# Mutating a helical minibinder against an acylphosphatase

The target is a eukaryotic acylphosphatase with this sequence: METHTYHIRGKVQNVMFRQTLIRAALNRGLRGGATNEKPDKHLVSLTLSGQKNKIDEIINFLKSGQSLNSWHAQAQSVNELPNVIPIEQHQVTTDNVDQFHWNPSVQFYLN

The starting binder is a 78-residue miniprotein: SREELRREFEELIREIDELKAYLDERHPDERGVRWAVKFFREDVANMLFYLDVDLEEDIEDLRRARSFLRILRAYVEQ

In silico complex, binder last:
């Protein structure tokens, strides 16, 4: 079991990016959290916790530059941080991702 | 135009503040949705502050944010 925090830059805010990522983490039995950072609207912080190979599936998808969903959420860079941001400090987490009715028009490519 | 877009973002913030006032009055103990509305307001305020030269991105940001507000209202008003 490993826990890592990343800074992800790209088209990553207001495009269902956090929700897509955290649903993908939940589907893999991971715990996680994601936060829209301020003031940079192109920056998200992401914490993933669980099996390394499952974390790597998500990180490798992000590094591929592929769109995560039909709203074109997309990472341009992924950089690991030296310190972990605890999951409970994040805005969207594996505990709350299904709490709200998310926009039904979005199609997830990363599942 | 950028001035029209700025006014629309400012209107959106007022609408979010109205939703927060509704939650404060009707659902003061629902900390999860209140927390979500707080972060949403911060995101929109950041979009307004960070308006840049990419007008198409700003237009889409507004459209998506309005869509999310409708979802939050529907959830809250059930």
């Amino acid at each position: 079991m490993e826990t890592h925090t990343y800074h992800i830059r790209g088209k990553v805010q207001n495009v269902m990016f956090r929700q897509t990522l955290i649903r993908a983490a939940l589907n893999r039995g991971l715990r996680g959290g994601a936060t829209n950072e301020k003031p940079d609207k192109h920056l998200v912080s992401l914490t993933l916790s669980g099996q390394k190979n499952k974390i790597d599936e998500i990180i490798n998808f992000l590094k591929s530059g592929q769109s995560l969903n039909s709203w074109h959420a997309q990472a341009q860079s992924v950089n690991e941080l030296p310190n972990v941001i605890p999951i409970e400090q994040h805005q969207v987490t594996t505990d709350n991702v299904d709490q709200f009715h998310w926009n039904p028009s979005v199609q997830f490519y990363l599942n | 135009s950028r001035e029209e877009l700025r006014r629309e973002f400012e209107e959106l913030i007022r609408e979010i503040d109205e939703l927060k006032a509704y939650l404060d009055e009707r659902h003061p103990d629902e900390r999860g949705v209140r927390w979500a509305v707080k972060f949403f307001r911060e995101d929109v305020a950041n979009m307004l502050f960070y308006l840049d030269v990419d007008l198409e991105e700003d237009i889409e940001d507004l459209r998506r944010a309005r869509s999310f507000l409708r979802i939050l209202r529907a959830y809250v008003e059930q």

The site on the target consists mostly of loops: Gln13 to Val15, Glu37 to Lys41, Trp71, Asn96, and Gln99 to Ser105. Arg18 and Gln19 lie in a helix, while Lys11, Asn36 and Val92 lie in strands.

Every structure and change in binding described here is computed, not measured. Each round mutates the best design so far, called the baseline, and is judged against it. The starting binder has no reliably predicted position on the target.

## Round 1: serine 67 to glutamine

Ser67 lies in the binder's third helix and has no assignable contacts. Lengthening this polar side chain is predicted to leave binding about the same. The placement remains uncertain, and the baseline stays.

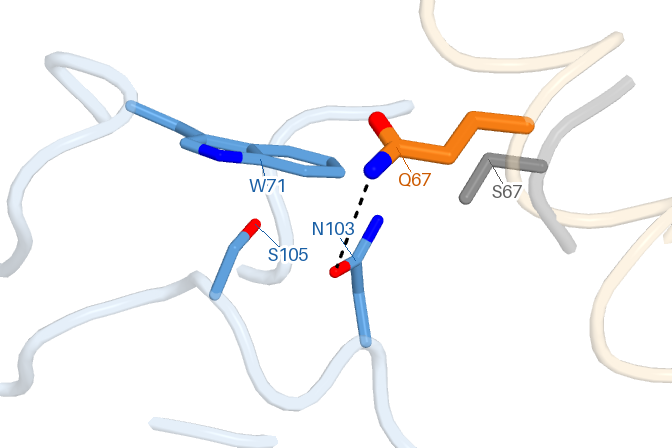
Serine 67 to glutamine near target Trp71, Asn103 and Ser105, with the old side chain gray, the new one orange and target residues blue. The close-ups each come from a single predicted structure, whose polar contacts are dashed; the text follows the consensus of the predictions, so the two can differ.

## Round 2: aspartate 61 to leucine, leucine 72 to tryptophan

These mutations remove a charge from helix 3 and add a large ring, at positions with no known partners. The variant is a poorer predicted binder and is dropped. It has no dependable pose, so contacts cannot explain the result.

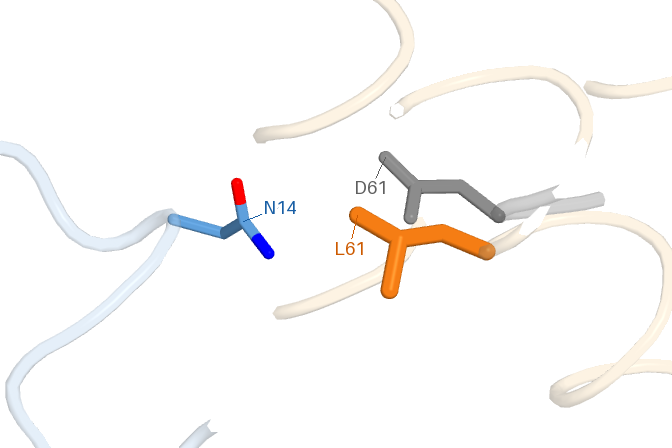
Aspartate 61 to leucine beside target Asn14, with the designs superimposed.

## Round 3: aspartate 61 to leucine, tyrosine 75 to glycine

The same leucine now accompanies the removal of a ring late in helix 3, again without contacts to consult. The pair is expected to reduce affinity and is discarded. No clear pose emerges. Glycine may weaken the helix, but its effect is not isolated.

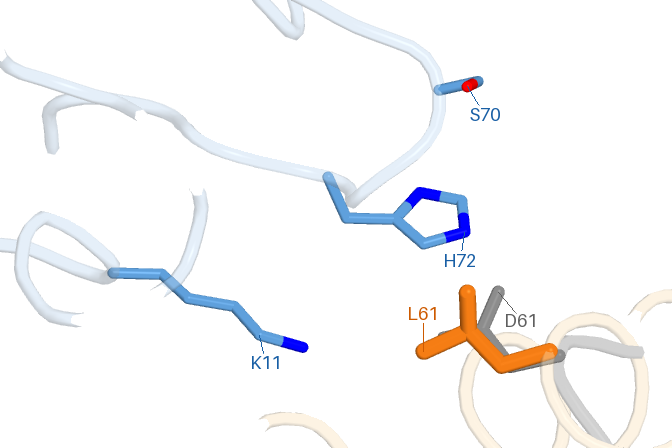
Aspartate 61 to leucine near target Lys11, Ser70 and His72, with the designs superimposed.

## Round 4: glutamate 57 to histidine

An acid early in helix 3, with no defined partner, becomes a mostly neutral ring. Predicted affinity is essentially unchanged. The complex is still unresolved, and the starting binder remains the baseline.

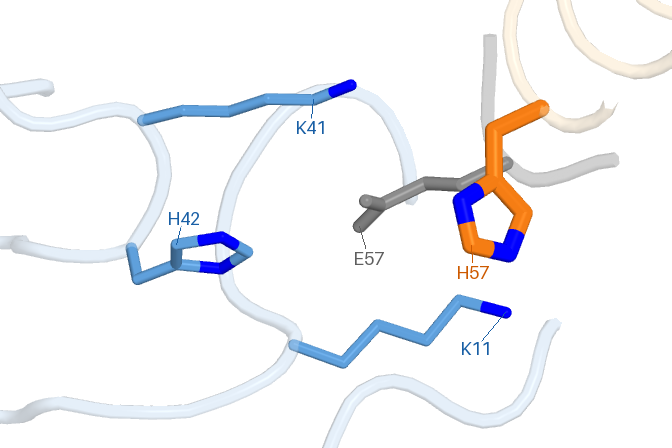
Glutamate 57 to histidine with target Lys11, Lys41 and His42.

## Round 5: aspartate 61 to leucine, tyrosine 75 to phenylalanine

Here binder position 75 loses only its hydroxyl, and neither original residue has assignable contacts. The combination is predicted to impair binding and is set aside, still without a firm pose. Leu61 is common to three poorer variants, which makes it suspect, although it never appears alone.

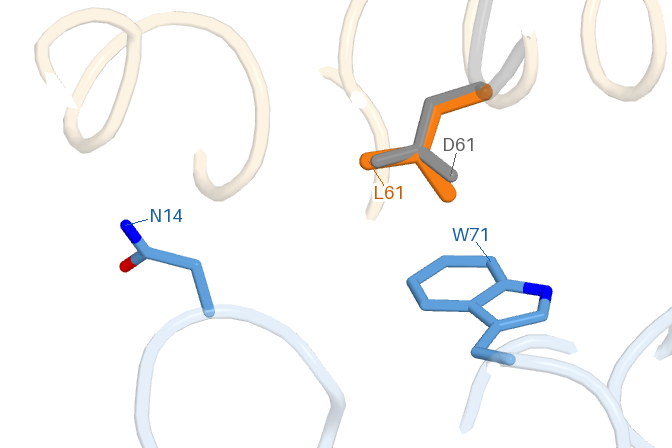
Aspartate 61 to leucine near target Asn14 and Trp71, with the designs superimposed.

## Round 6: isoleucine 71 to phenylalanine

Ile71, in the binder's helix 3, has no established contacts. Its replacement is expected to enhance affinity, and this variant becomes the baseline.

The binder now takes a defined position, with Phe71 against target His101, Trp102, Asn103 and Pro104. A flat ring probably offers this loop, rich in rings itself, a broader surface than branched isoleucine does.

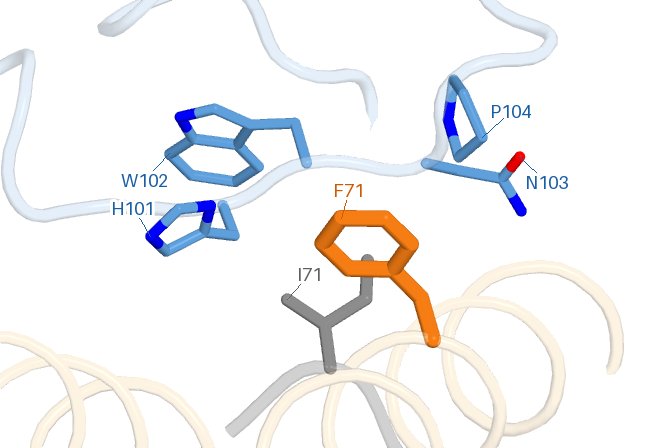
Isoleucine 71 to phenylalanine with target His101, Trp102, Asn103 and Pro104.

## Round 7: arginine 64 to lysine

Arg64, in helix 3, rests on target Val15 and Trp71 and hydrogen-bonds to that tryptophan's backbone. It also lies close to the like charge of target Lys11. With lysine, the design is expected to be a much weaker binder and is rejected.

The defined pose disappears even though the charge is preserved. Arginine's flat guanidinium group, able both to stack and to donate hydrogen bonds, probably matters more than charge alone.

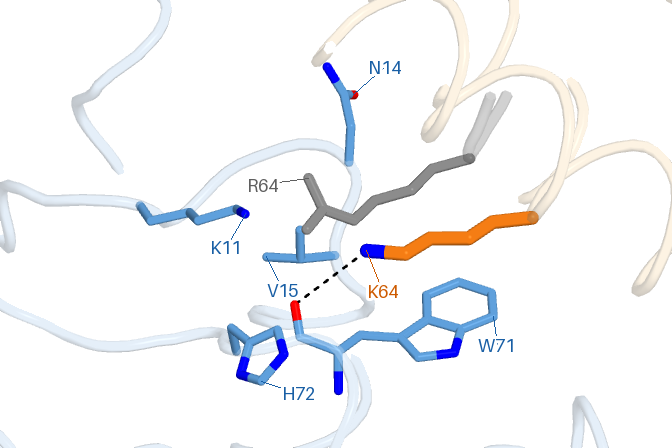
Arginine 64 to lysine with target Lys11, Asn14, Val15, Trp71 and His72.

## Round 8: phenylalanine 39 to glutamine, aspartate 61 to asparagine

Phe39, in helix 2, contacts target Gln91. Asp61 forms salt bridges with target Lys11 and Lys41, and its backbone hydrogen-bonds to Asn14. Together the mutations are predicted to destabilize the complex severely, so the baseline stands.

The variant cannot be placed reliably. Losing the ring, the charge or both could be responsible.

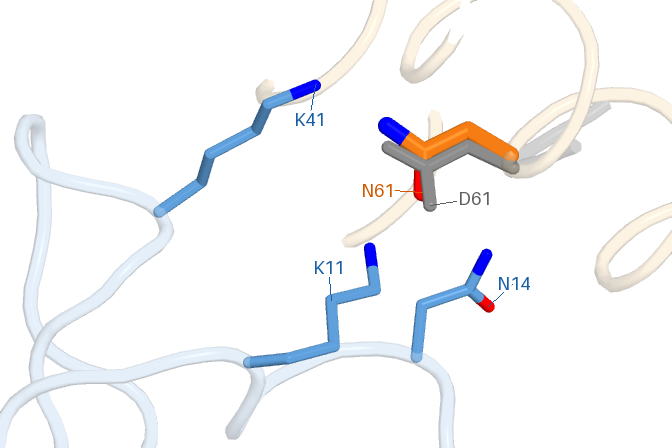
Aspartate 61 to asparagine with target Lys11, Asn14 and Lys41, with the designs superimposed.

## Round 9: alanine 36 to leucine, aspartate 43 to threonine

In helix 2, Ala36 lies against target Phe100, while Asp43 pairs with target Arg18 and Lys38 and hydrogen-bonds to Asn36. This variant is a far poorer predicted binder and is not kept.

Again the pose is lost. Leucine may crowd the target's ring, and threonine cannot form salt bridges, but the two effects cannot be separated.

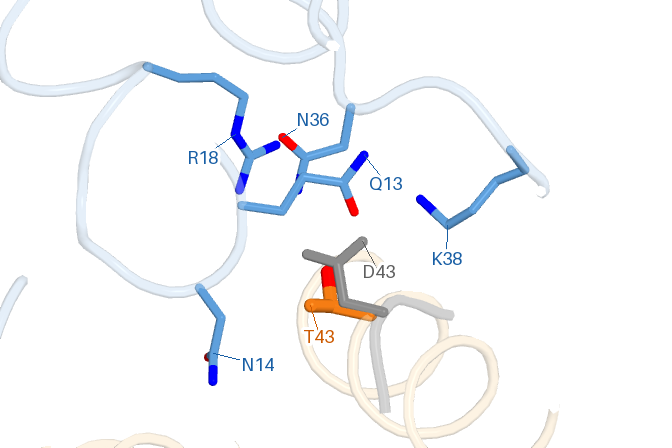
Aspartate 43 to threonine with target Gln13, Asn14, Arg18, Asn36 and Lys38, with the designs superimposed.

## Round 10: tryptophan 35 to threonine

Trp35, in helix 2, only grazes target Gln91. Shrinking it is expected to reduce affinity, and the mutation is dropped.

Thr35 does reach target Phe100, so contacts alone do not explain the decline. Threonine's small surface and modest helix propensity may contribute.

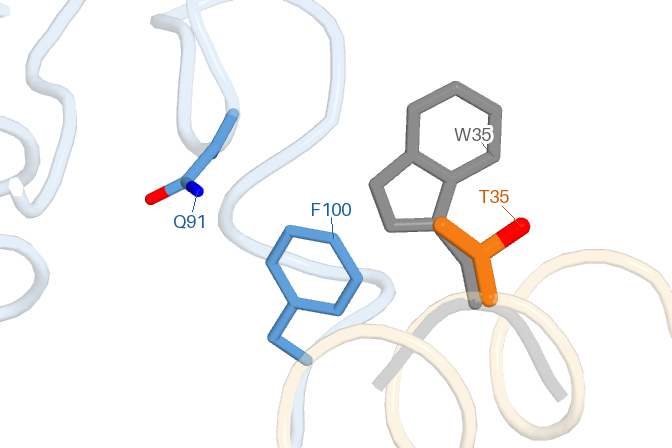
Tryptophan 35 to threonine with target Gln91 and Phe100.

## Round 11: tryptophan 35 to phenylalanine, aspartate 43 to glutamate

The tryptophan that brushes target Gln91 becomes a smaller aromatic, and the acid that engages target Arg18, Lys38 and Asn36 grows by one carbon. The pair is predicted to improve binding greatly, and both mutations enter the baseline.

Phe35 settles against target Asn96, Gln99 and Phe100. Glu43 keeps the Arg18 salt bridge, gives up its other partners and hydrogen-bonds to target Gln19. Binder Phe39 moves from Gln91 to Arg18 and Val92, and binder Asn46 trades contact with Lys38 for a hydrogen bond to Gln13. Binder Glu57 loses its bond to target His42. Helix 2 seems to sit more snugly, though neither mutation can take sole credit.

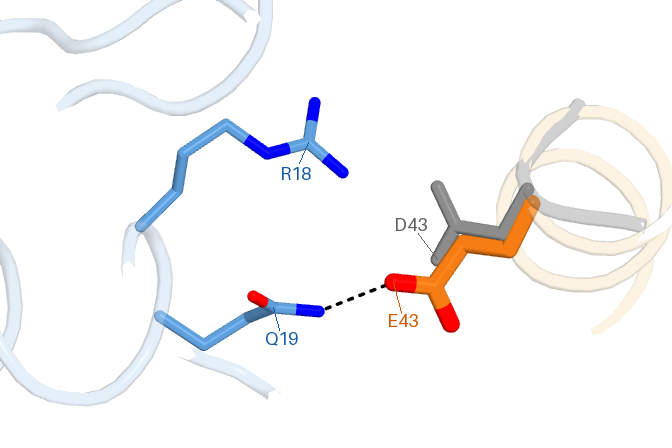
Aspartate 43 to glutamate with target Arg18 and Gln19, with the designs superimposed.

## Round 12: phenylalanine 49 to tyrosine, serine 67 to glutamine

Phe49, in helix 2, leans on target Lys38, whereas Ser67 has no consistent partner. The double mutant is expected to be a stronger binder and becomes the baseline.

Tyr49 keeps the lysine contact, and Gln67 just reaches target Ser105. A hydroxyl may suit the lysine's polar surroundings, but the contacts change too little to explain the gain. Glutamine's neutral result in round 1 came before there was a defined pose, so either mutation could contribute.

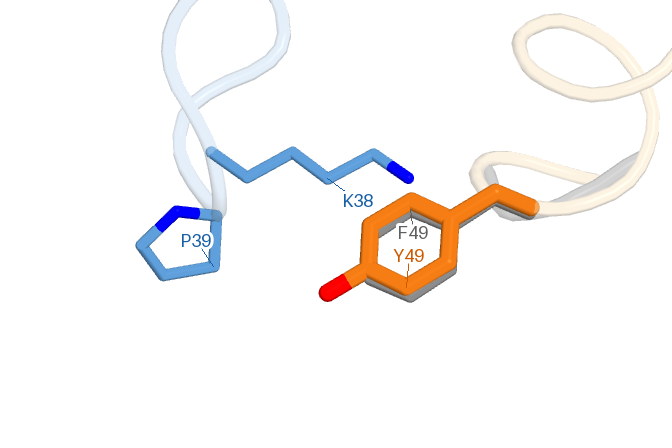
Phenylalanine 49 to tyrosine with target Lys38 and Pro39.

## Round 13: glycine 32 to alanine, glutamate 56 to proline

Gly32, in helix 2, lightly touches target Gln99 and Phe100. Glu56, in helix 3, makes no lasting contact. These mutations are predicted to destabilize the complex and are discarded.

Contacts at both positions are unchanged, but binder Tyr50 loses its hydrogen bond to the backbone of target Glu37. Either mutation might subtly shift the helices.

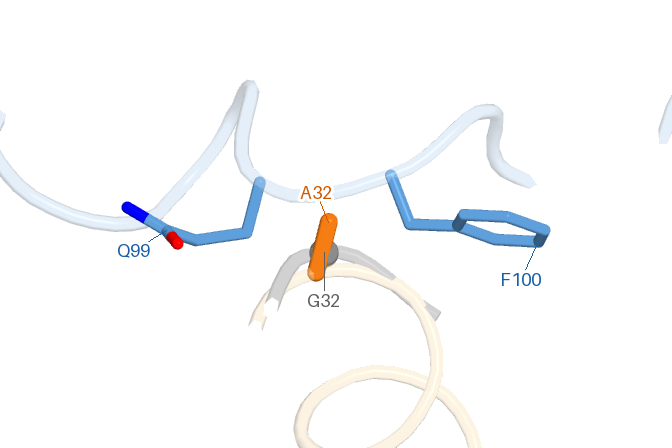
Glycine 32 to alanine with target Gln99 and Phe100.

## Round 14: glutamate 43 to methionine

In the current baseline, the steady contact of Glu43 is its hydrogen bond to target Gln19. Methionine is expected to reduce affinity, so glutamate stays.

Met43 turns to target Asn14 and Trp71. Binder Phe39 gains contact with target Met16, and binder Glu57 with Lys11 and His42. However, the Tyr50 bond to target Glu37 is lost, as is the contact of binder Phe68 with Pro104. New nonpolar packing apparently cannot replace an acid in this polar region.

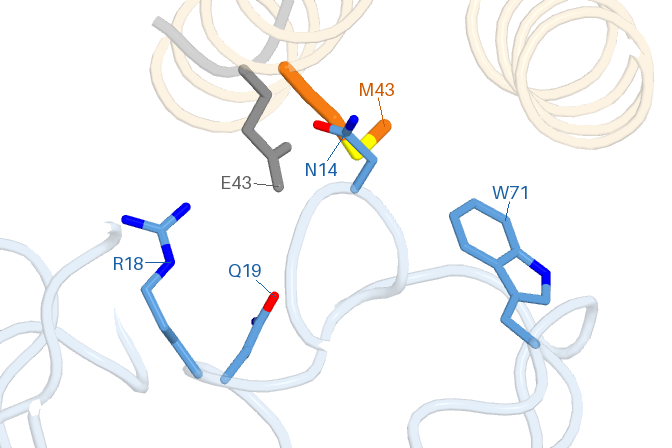
Glutamate 43 to methionine with target Asn14, Arg18, Gln19 and Trp71.

## Round 15: valine 53 to glutamate

Val53, in the loop between helices 2 and 3, sits against target Lys41. Placing an acid here is predicted to impair binding, and valine is retained.

Glu53 hardly reaches the lysine and forms no salt bridge, although the backbone of binder Arg64 gains a hydrogen bond to target Asn103. Valine probably works by covering the lysine's hydrocarbon stem.

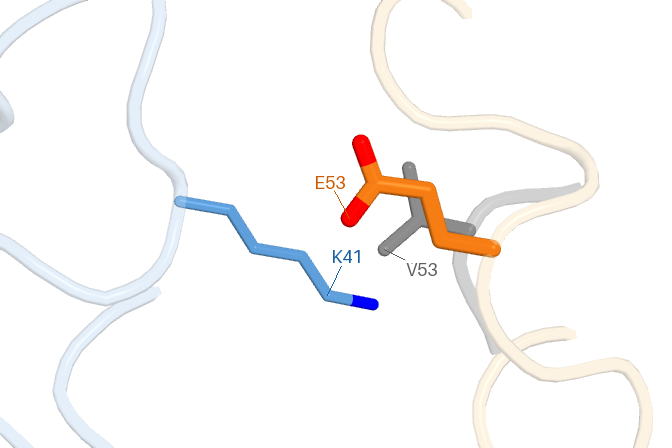
Valine 53 to glutamate with target Lys41.

## Round 16: phenylalanine 39 to valine, arginine 64 to phenylalanine

Binder Phe39 covers target Arg18, Gln19 and Val92, while binder Arg64 lies on target Trp71. Changing both gives a much poorer predicted binder, which is rejected.

The pose shifts. Val39 only skims Arg18 and Gln19, and Phe64 meets target Trp71 and His72. Binder Asp58 and Asp61 gain salt bridges to Lys41 and Lys11, respectively, and binder Phe68 moves from target Pro104 to Trp71. The hydrogen bonds from binder Glu43 to Gln19 and Tyr50 to Glu37 disappear. Either mutation may be unseating the binder.

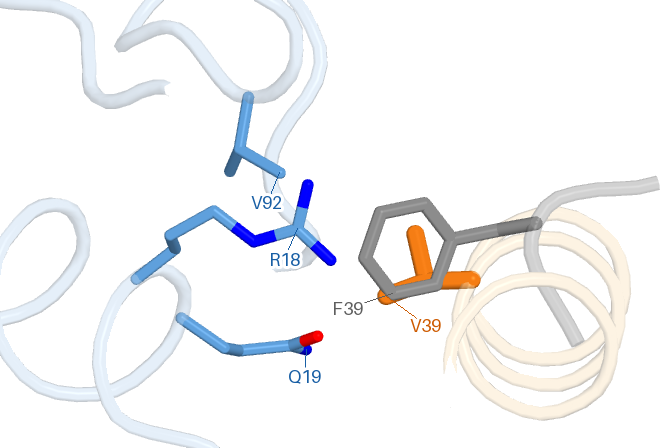
Phenylalanine 39 to valine with target Arg18, Gln19 and Val92.

## Round 17: phenylalanine 35 to tryptophan, tyrosine 49 to glutamate

Binder Phe35 contacts target Asn96 and Gln99, and binder Tyr49 rests on target Lys38. The pair is expected to reduce affinity sharply, leaving the baseline in place.

Trp35 keeps both contacts and adds Phe100, while Glu49 forms a salt bridge with Lys38. Binder Glu57 also gains contact with target Lys11, and binder Asp58 pairs with Lys41. Yet the same two hydrogen bonds vanish as in round 16. The larger ring or the new charge may disturb the seating of helix 2.

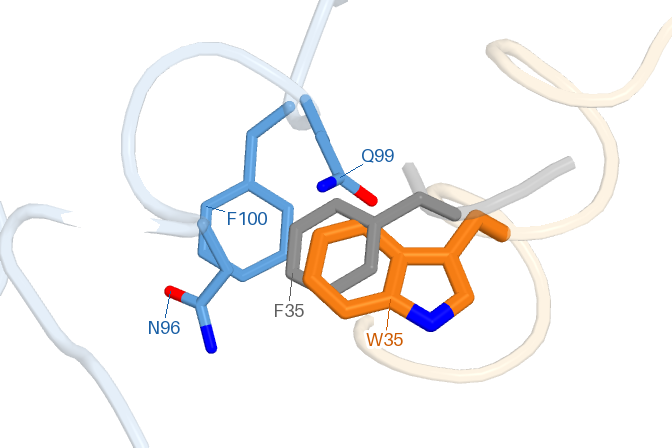
Phenylalanine 35 to tryptophan with target Asn96, Gln99 and Phe100.

## The resulting design

The best design comes from round 12 and carries Phe35, Glu43, Tyr49, Gln67 and Phe71. It is expected to be a far stronger binder than the starting protein, and its interface is predicted with confidence.

Its sequence is: SREELRREFEELIREIDELKAYLDERHPDERGVRFAVKFFREEVANMLYYLDVDLEEDIEDLRRARQFLRFLRAYVEQ

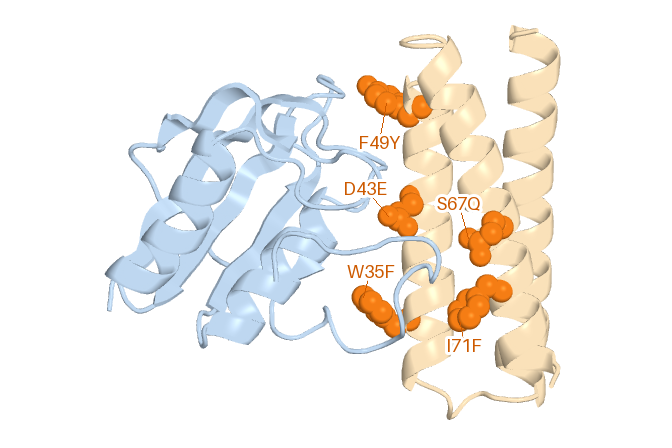
The final complex, with the target pale blue, the binder pale orange and side chains that differ from the start as orange spheres.

## What this target wants from a binder

The predictions favor a nonpolar surface around the target's Phe100 to Pro104 loop. Binder Val33, Ala36, Phe71, Leu72 and Tyr75 surround Phe100, and binder Phe68 and Phe71 share Pro104. The best isolated evidence is for an aromatic ring at binder position 71.

Along helix 2, they favor phenylalanine at 35 against target Asn96 and Gln99, phenylalanine at 39 over Arg18, Gln19 and Val92, and tyrosine at 49 on Lys38, although these preferences rest largely on paired mutations. Polar groups complete this face: binder Glu43 bonds to target Gln19, Asn46 to Gln13 and Asn14, and Tyr50 to the backbone of Glu37, Asp40 and Lys41. The bond to Glu37 is missing from four poorer variants.

Elsewhere, the models favor binder Val53 against target Lys41 and binder Arg64 against target Trp71. Binder Glu57 pairs with target Lys11 and Lys41, and every variant lacking binder Asp61 is predicted to bind worse.

The predictions argue against lysine at binder position 64, methionine at 43, threonine at 35 and glutamate at 53. An acid is not automatically the best partner for this target's lysines, and new salt bridges do not appear to compensate when existing packing and hydrogen bonds are lost.